The target is a DUF6247 family protein from Nocardiopsis, possibly a single domain of it.

Target sequence: MPADTPIIPQPEATPEALREAVSVLAPERLGEFQRELSRAEADQRASPGMQPLRVFSAKWSQFAALHRFPERSERMRSLEASLATEADPAKSREAIRAISDLLAEVDAEITFGARSARPNAH

Starting minibinder: MEEERRRESREEFLRLLERIFRQNLRDLLASLKGRPTPDVPGEVLEELADMADAIVNYARYRGVSPEPVERFEEGAAIFAAFLGRLARR

The predicted pose of the binder on its target:
Amino acid sequence: MPADTPIIPQPEATPEALREAVSVLAPERLGEFQRELSRAEADQRASPGMQPLRVFSAKWSQFAALHRFPERSERMRSLEASLATEADPAKSREAIRAISDLLAEVDAEITFGARSARPNAH
Amino acid sequence: MEEERRRESREEFLRLLERIFRQNLRDLLASLKGRPTPDVPGEVLEELADMADAIVNYARYRGVSPEPVERFEEGAAIFAAFLGRLARR
């Protein structure tokens, strides 16, 4: 469990709640958020079986789950920066795996956060 | 203008992921150099698969289309199968 206190509670997976979360956690990403929402709405109309609105909501719920904790946000930022400049294959592999592990941790919190803190074994 | 910048940023990100994969592939191939037979340990194949999965997870976080991400995962699976055939012969 991270040592920091979350900036906001985990938002509901609705576009309205997620937009509010993004406006607090990363307002510079609101343009991207709106473009992806508009595309997901159009794609949902064209190909509902792919469930693009569900994919959109899952991505932004994951984003909020990660960035609502300042230490997690800083860790992700640091890992991304190291990937951009790392020349050693082993270190870049460590960094991408650390990113993936962090994402799996927050995905588990979204799935089981309202009921129990049950770790995702994936 | 704004669309062009977004396309360039996405392409740059995909190139980063491809570079990471290729560099690790090269590193693993170099570790096999000099062996009498190319008997690839299962740990090497698992590392490639784990890295491909990690790349997929990160790309999804960044909002990259599943199609480009699936190409990396397919490439890793094809390569792992190839190495496995060499190791088993």
């Amino acid at each position: 469990m991270p040592a920091d206190t979350p900036i906001i509670p985990q938002p509901e997976a609705t576009p309205e709640a997620l937009r509010e979360a993004v406006s607090v956690l990363a307002p510079e990403r609101l343009g991207e958020f709106q473009r992806e929402l508009s595309r997901a709405e159009a794609d949902q109309r064209a190909s509902p079986g792919m469930q693009p609105l569900r994919v959109f909501s899952a991505k932004w719920s994951q984003f909020a789950a990660l960035h609502r904790f300042p230490e997690r946000s800083e860790r992700m930022r640091s890992l991304e920066a190291s990937l951009a400049t790392e020349a050693d294959p082993a270190k870049s592999r460590e960094a991408i795996r650390a990113i993936s592990d962090l994402l799996a941790e927050v995905d588990a919190e979204i799935t089981f956060g309202a009921r129990s803190a049950r770790p995702n074994a994936h | 203008m704004e669309e062009e910048r977004r396309r360039e940023s996405r392409e740059e990100f995909l190139r980063l992921l491809e570079r990471i994969f290729r560099q690790n592939l090269r590193d693993l191939l170099a570790s096999l150099k000099g062996r009498p037979t190319p008997d690839v340990p299962g740990e090497v194949l698992e590392e490639l698969a784990d890295m491909a999965d990690a790349i997929v997870n990160y790309a999804r976080y960044r909002g990259v289309s599943p199609e480009p991400v699936e190409r990396f995962e397919e490439g890793a699976a094809i390569f792992a199968a190839f190495l496995g055939r060499l190791a088993r012969r």

Everything said here about structure and binding comes from computational prediction, not measurement.

Problem: The binder's Arg19 hydrogen-bonds to the backbone of target Glu86. Its Tyr61 rests against target Leu66, Met76 and Leu103 and hydrogen-bonds to His67, while its Arg62 forms a salt bridge with target Glu80. How does R19T+Y61E+R62Y fare?

Solution: It ranks far worse than the start, with no reliable placement on the target. Putting a charge among hydrophobic side chains and removing a salt bridge could both hurt, but the swaps cannot be judged separately.

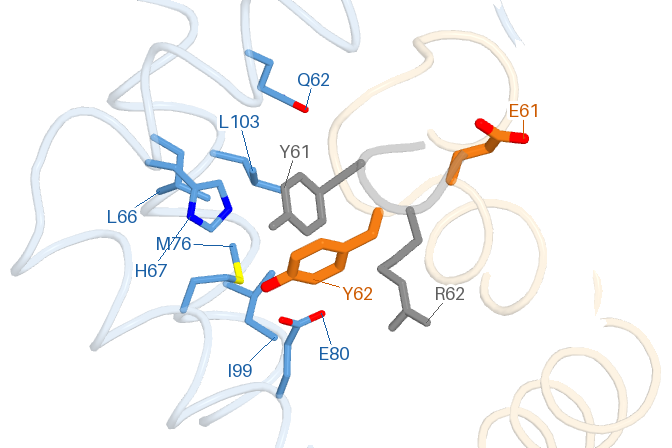
Y61E and R62Y overlaid on the earlier pose near target Leu66, Met76, Glu80 and Leu103, with old side chains gray, new ones orange and target residues blue. Here and below, any dashes link polar atoms that lie close in one sampled model; only those that persist from model to model count as bonds in the text.

Problem: Binder Ile20 touches target Leu83. Binder Tyr58 lies against target Glu80, Leu83, Ile96 and Ile99, hydrogen-bonding to the glutamate. What does I20N+Y58D do?

Solution: This variant ranks much lower, and its binding mode is uncertain. Both swaps offer polar groups to a greasy surface, and Asp58 may also repel Glu80.

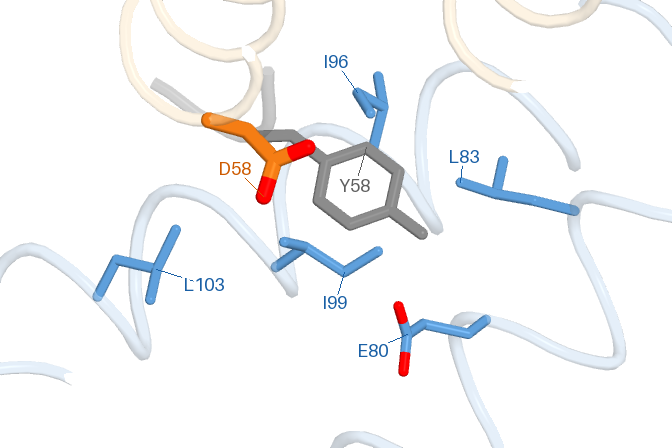
Y58D overlaid on the earlier pose, with target Glu80, Leu83, Ile96 and Ile99.

Problem: What happens with R62P, which replaces the binder arginine that pairs with target Glu80?

Solution: The design ranks far worse, and no convincing complex emerges. Proline cannot form the salt bridge and tends to disrupt helices, here the one carrying binder Tyr58 and Tyr61. Either effect could be responsible.

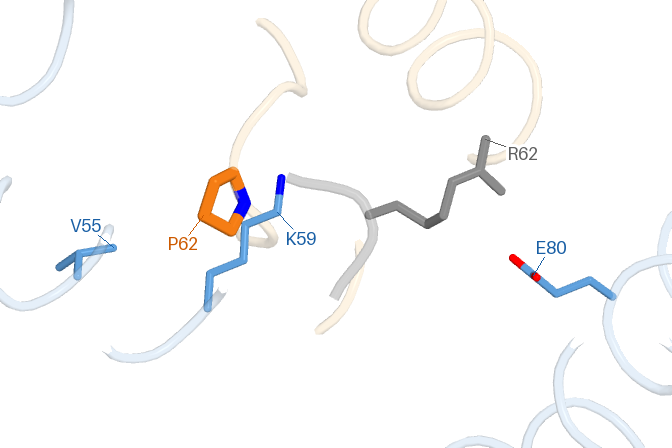
R62P overlaid on the earlier pose, with target Val55, Lys59 and Glu80.

Problem: Met51, in the binder's second helix, leans on target Arg93. How does M51L compare?

Solution: It ranks better and becomes the current lead. Leu51 touches the same arginine, so the contacts alone do not explain the gain. A less flexible hydrophobic side chain may sit more steadily against the arginine's carbon chain.

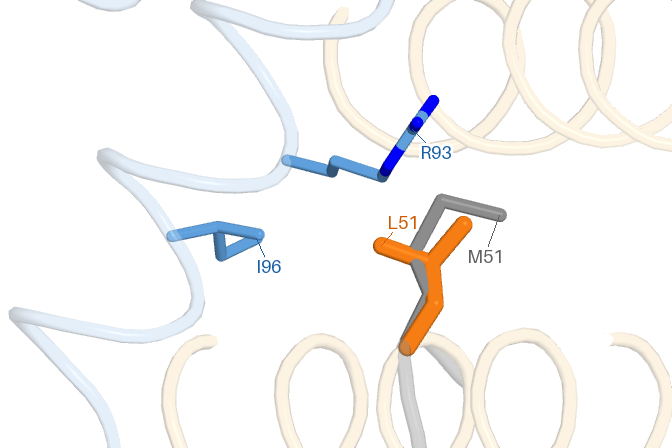
M51L beside target Arg93 and Ile96.

Problem: Binder Gln23 grazes target Ala87 and Pro89, Asn57 hydrogen-bonds to target Ser100, and Tyr61 covers the patch around target Leu66. Where does Q23D+N57Q+Y61N land?

Solution: It ranks about level with the current lead, which stays. Asp23 settles against Pro89, Gln57 loses the hydrogen bond, and Asn61 bonds to target Gln62 while still touching Leu103. Binder Ile20 and Leu51 gain contact with target Ile96, and Tyr58 with Met76, but binder Asn24 loses its bond to Ser92 and Asp27 lets go of Pro89 and Arg93. Gains and losses may cancel.

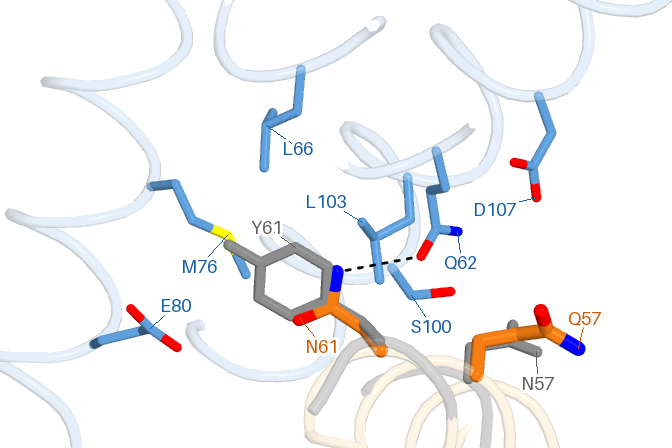
Y61N and N57Q, with target Gln62, Leu66, Ser100 and Leu103.

Problem: Leu28, in the binder's first helix, only brushes target Arg93. What is the effect of L28V?

Solution: The variant ranks lower. Val28 makes no lasting target contact, and binder Asn24's hydrogen bond to Ser92 and Asp27's salt bridge with Arg93 disappear. Valine is shorter and less suited to helices, so it may unsettle this stretch.

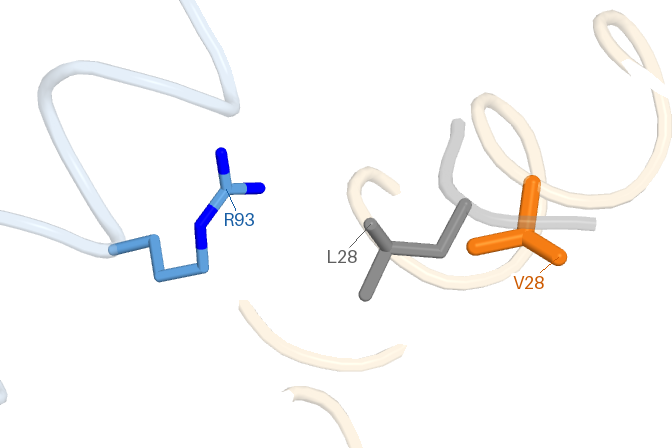
L28V beside target Arg93.

Problem: Binder Arg6 lies against target Arg35, bringing positive charges together. What comes of R6Q?

Solution: The ranking is essentially unchanged, and the swap is not kept. Gln6 removes the like-charge pairing but scarcely reaches Arg35, suggesting that this encounter matters little.

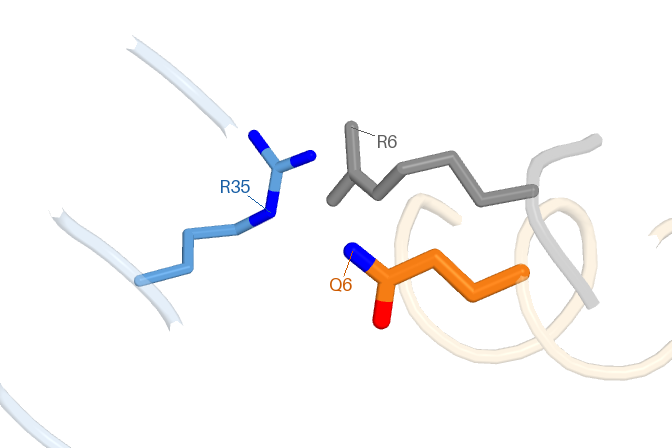
R6Q beside target Arg35.

Problem: Binder Asn24 nestles against target Pro89 and Arg93, hydrogen-bonding to the Pro89 backbone, Ser92 and Arg93. Binder Asp27 touches Pro89 and forms a salt bridge with Arg93, and Asn57 bonds to target Ser100. How does N24S+D27H+N57K do?

Solution: It ranks worse. Ser24 merely touches Arg93, His27 stays on Pro89 but trades the salt bridge for a hydrogen bond, and Lys57 only skims Ser100 and Leu103. The combined loss of polar contacts is a plausible cause, with no single swap isolated.

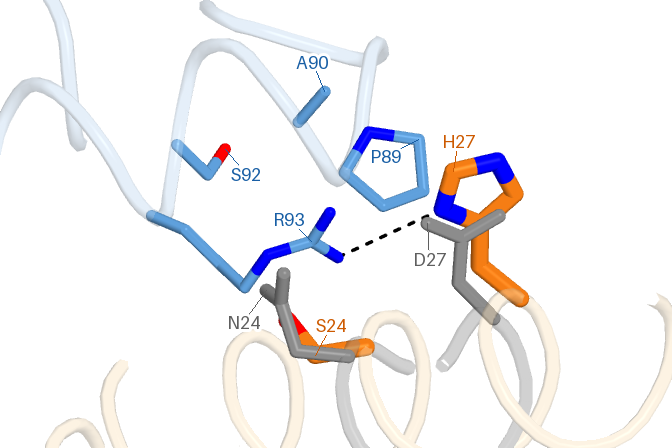
N24S and D27H, with target Pro89, Ser92 and Arg93.

Problem: Binder Val40 sits in a loop with no steady target contact, while Ala54 rests on target Ile96. What does V40T+A54G bring?

Solution: It ranks higher, and both swaps join the current lead. Thr40 remains off the interface, and Gly54 only grazes Ile96 and Ser100. Binder Leu51 now reaches Ile96, while Tyr58 leaves it. Losing a methyl group may let the helix settle differently, though the loop swap could also contribute.

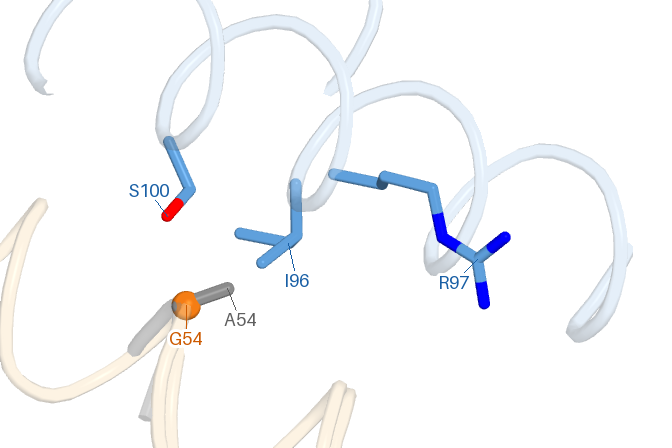
A54G, with target Ile96, Arg97 and Ser100.

Problem: Binder Glu47 forms salt bridges with target Arg93 and Arg97. How does E47D compare?

Solution: It ranks about the same, so Glu47 stays. The shorter aspartate holds neither arginine, while binder Leu16 gains contact with target Leu83. These salt bridges may add little, or the new packing may offset their loss.

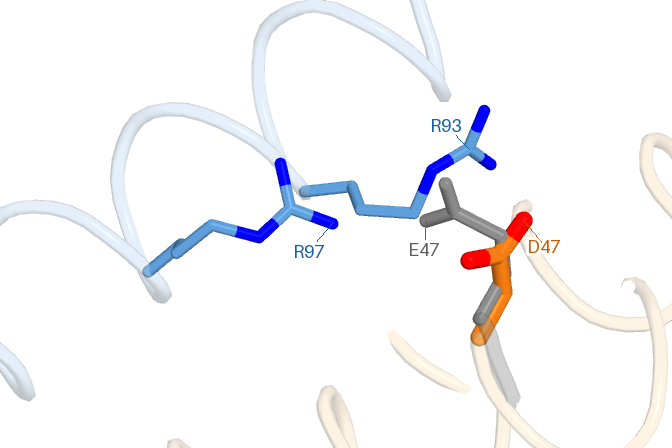
E47D, with target Arg93 and Arg97.

Problem: Binder Asn24 hydrogen-bonds around target Pro89, Ser92 and Arg93, and Tyr61 contacts target Leu66, His67, Met76 and Leu103. What follows from N24V+Y61E?

Solution: The variant ranks far lower, without a trustworthy docked structure. Valine's side chain cannot hydrogen-bond, and glutamate again brings charge to a largely hydrophobic patch. Glu61 is suspect, but it has not been tested alone.

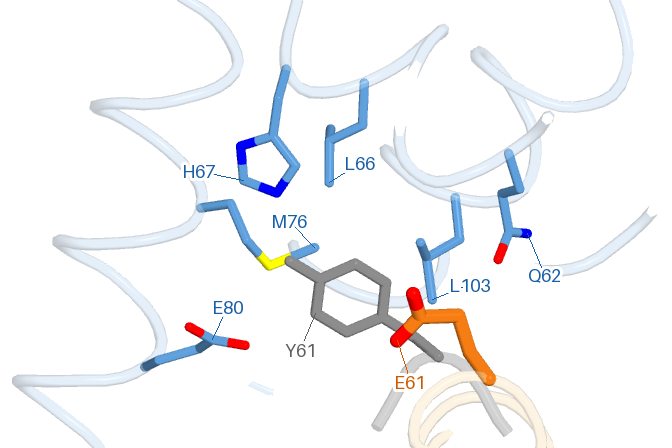
Y61E, with target Leu66, His67, Met76 and Leu103.

Problem: Binder Arg6 still sits against the like-charged target Arg35. What about R6T?

Solution: The rank hardly moves, and the current lead stands. Like glutamine, threonine makes only glancing contact with Arg35, so this position seems permissive.

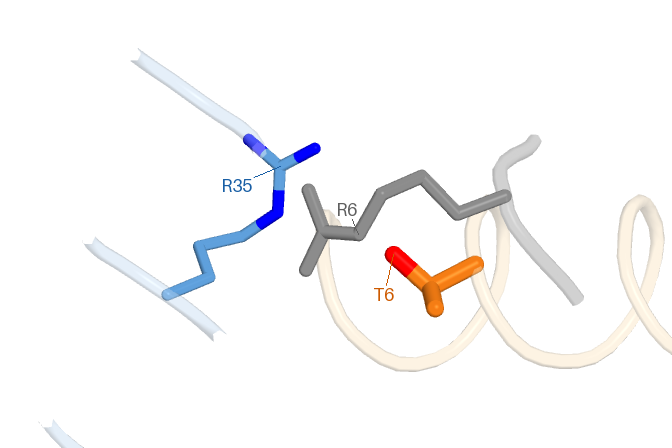
R6T beside target Arg35.

Problem: Binder Ser9 and Ala80, in the first and third helices, have no steady target contact, whereas Asn57 hydrogen-bonds to target Ser100. How does S9E+N57A+A80L perform?

Solution: It ranks better, and all three swaps carry forward. Glu9 and Leu80 stay off the interface, and Ala57 lightly touches Ser100 and Leu103. Binder Gln23 closes onto target Pro89 and Arg10 nears the like-charged Lys59, while Asn24 loses Ser92 and Asp27 loses Pro89 and Arg93. These contacts do not account for the gain. Steadier helices or better internal packing might, but no one swap can be credited.

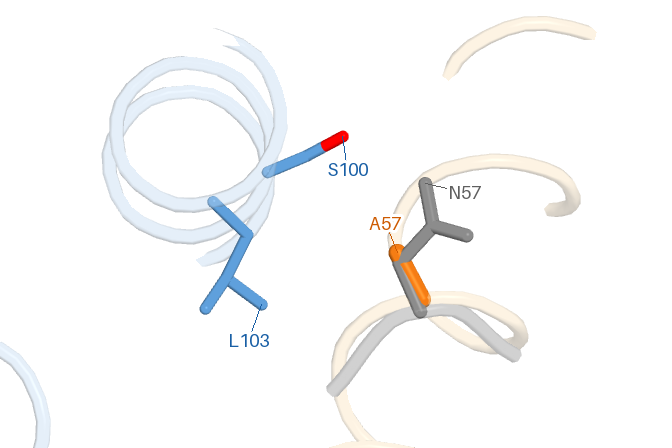
N57A, with target Ser100 and Leu103.

Problem: Binder Leu17 just reaches target Ile96, Leu28 now rests on Arg93, and Tyr61 still covers Leu66, Met76 and Leu103. Where does L17W+L28D+Y61K fall?

Solution: It ranks much worse, and the model cannot place it with confidence. Tryptophan may crowd the binder's interior, while aspartate and lysine put charges where hydrophobic packing was. Any of them could be responsible.

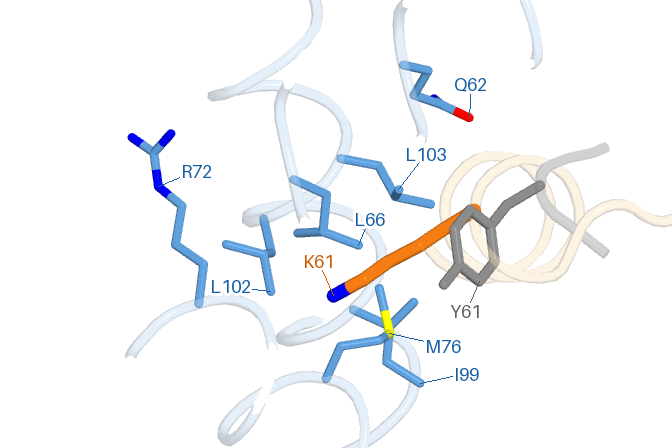
Y61K overlaid on the earlier pose, with target Leu66, Arg72, Met76 and Leu103.

Problem: Binder Glu2 and Pro41 make no lasting target contact, and Gln23 lies against target Pro89. What does E2S+Q23P+P41L change?

Solution: It ranks on a par with the current lead and is set aside. Ser2 and Leu41 remain off the interface, Pro23 only brushes Pro89, and binder Ile20 loses target Ile96. Binder Glu9 gains a salt bridge with target Arg39, and nearby like-charge pairings reshuffle. The first helix seems to tolerate proline here.

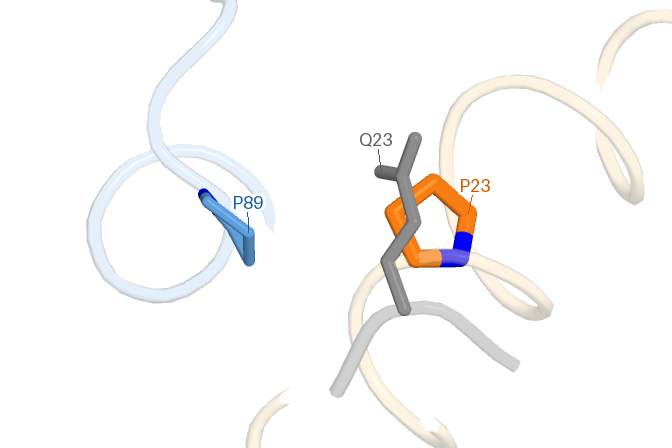
Q23P beside target Pro89.

Problem: Binder Glu2 is off the interface, while Asn24 touches target Pro89 and Arg93 and hydrogen-bonds to both. How does E2S+N24S turn out?

Solution: It ranks about equal, leaving the current lead in place. Ser2 stays clear of the target and Ser24 keeps only its packing against Arg93, but binder Asp27 regains Pro89 and its salt bridge with Arg93. That may compensate, which His27 could not do in the same way when serine was tried earlier.

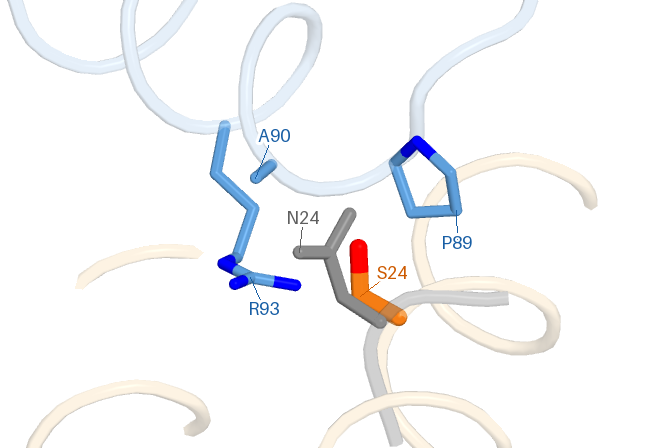
N24S, with target Pro89, Ala90 and Arg93.

The best design overall carries S9E+V40T+M51L+A54G+N57A+A80L. It ranks far higher than the start and has a confidently predicted interface.

Final sequence: MEEERRREEREEFLRLLERIFRQNLRDLLASLKGRPTPDTPGEVLEELADLADGIVAYARYRGVSPEPVERFEEGAAIFLAFLGRLARR

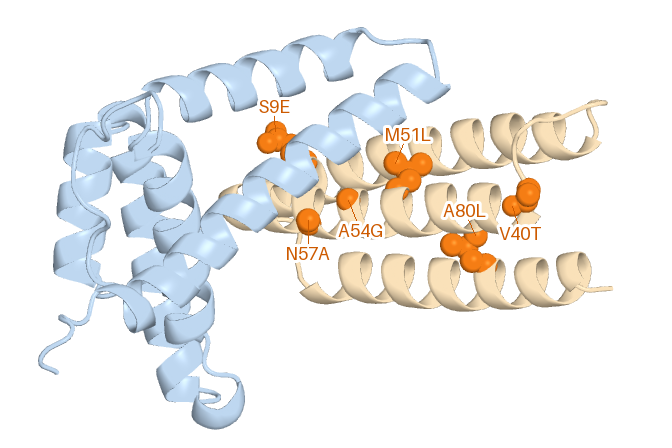
The whole final complex, with the target pale blue, the binder pale orange and side chains that differ from the start as orange spheres.

The predictions favor hydrophobic coverage of target Leu83, Ile96 and Ile99 by binder Ile20, Leu51, Ile55 and Tyr58, with Tyr61 over target Leu66, Met76 and Leu103. Neutral Asn61 is tolerated in one combination. Target Glu80 is met by Tyr58's hydrogen bond and the positive charge of binder Arg62.

Around target Pro89 and Arg93, they favor leucine at binder positions 28 and 51, plus a polar partner such as Asn24 or Asp27. Binder Glu47 and Asp50 pair with target Arg93 and Arg97, although Glu47 appears replaceable. Small side chains at binder positions 54 and 57 belong to variants that rank higher, and position 6 accepts several residues.

The clearest swaps to avoid are proline at binder position 62 and valine at 28. Charged residues at 58 or 61 also look unfavorable, though each is tested only alongside other swaps.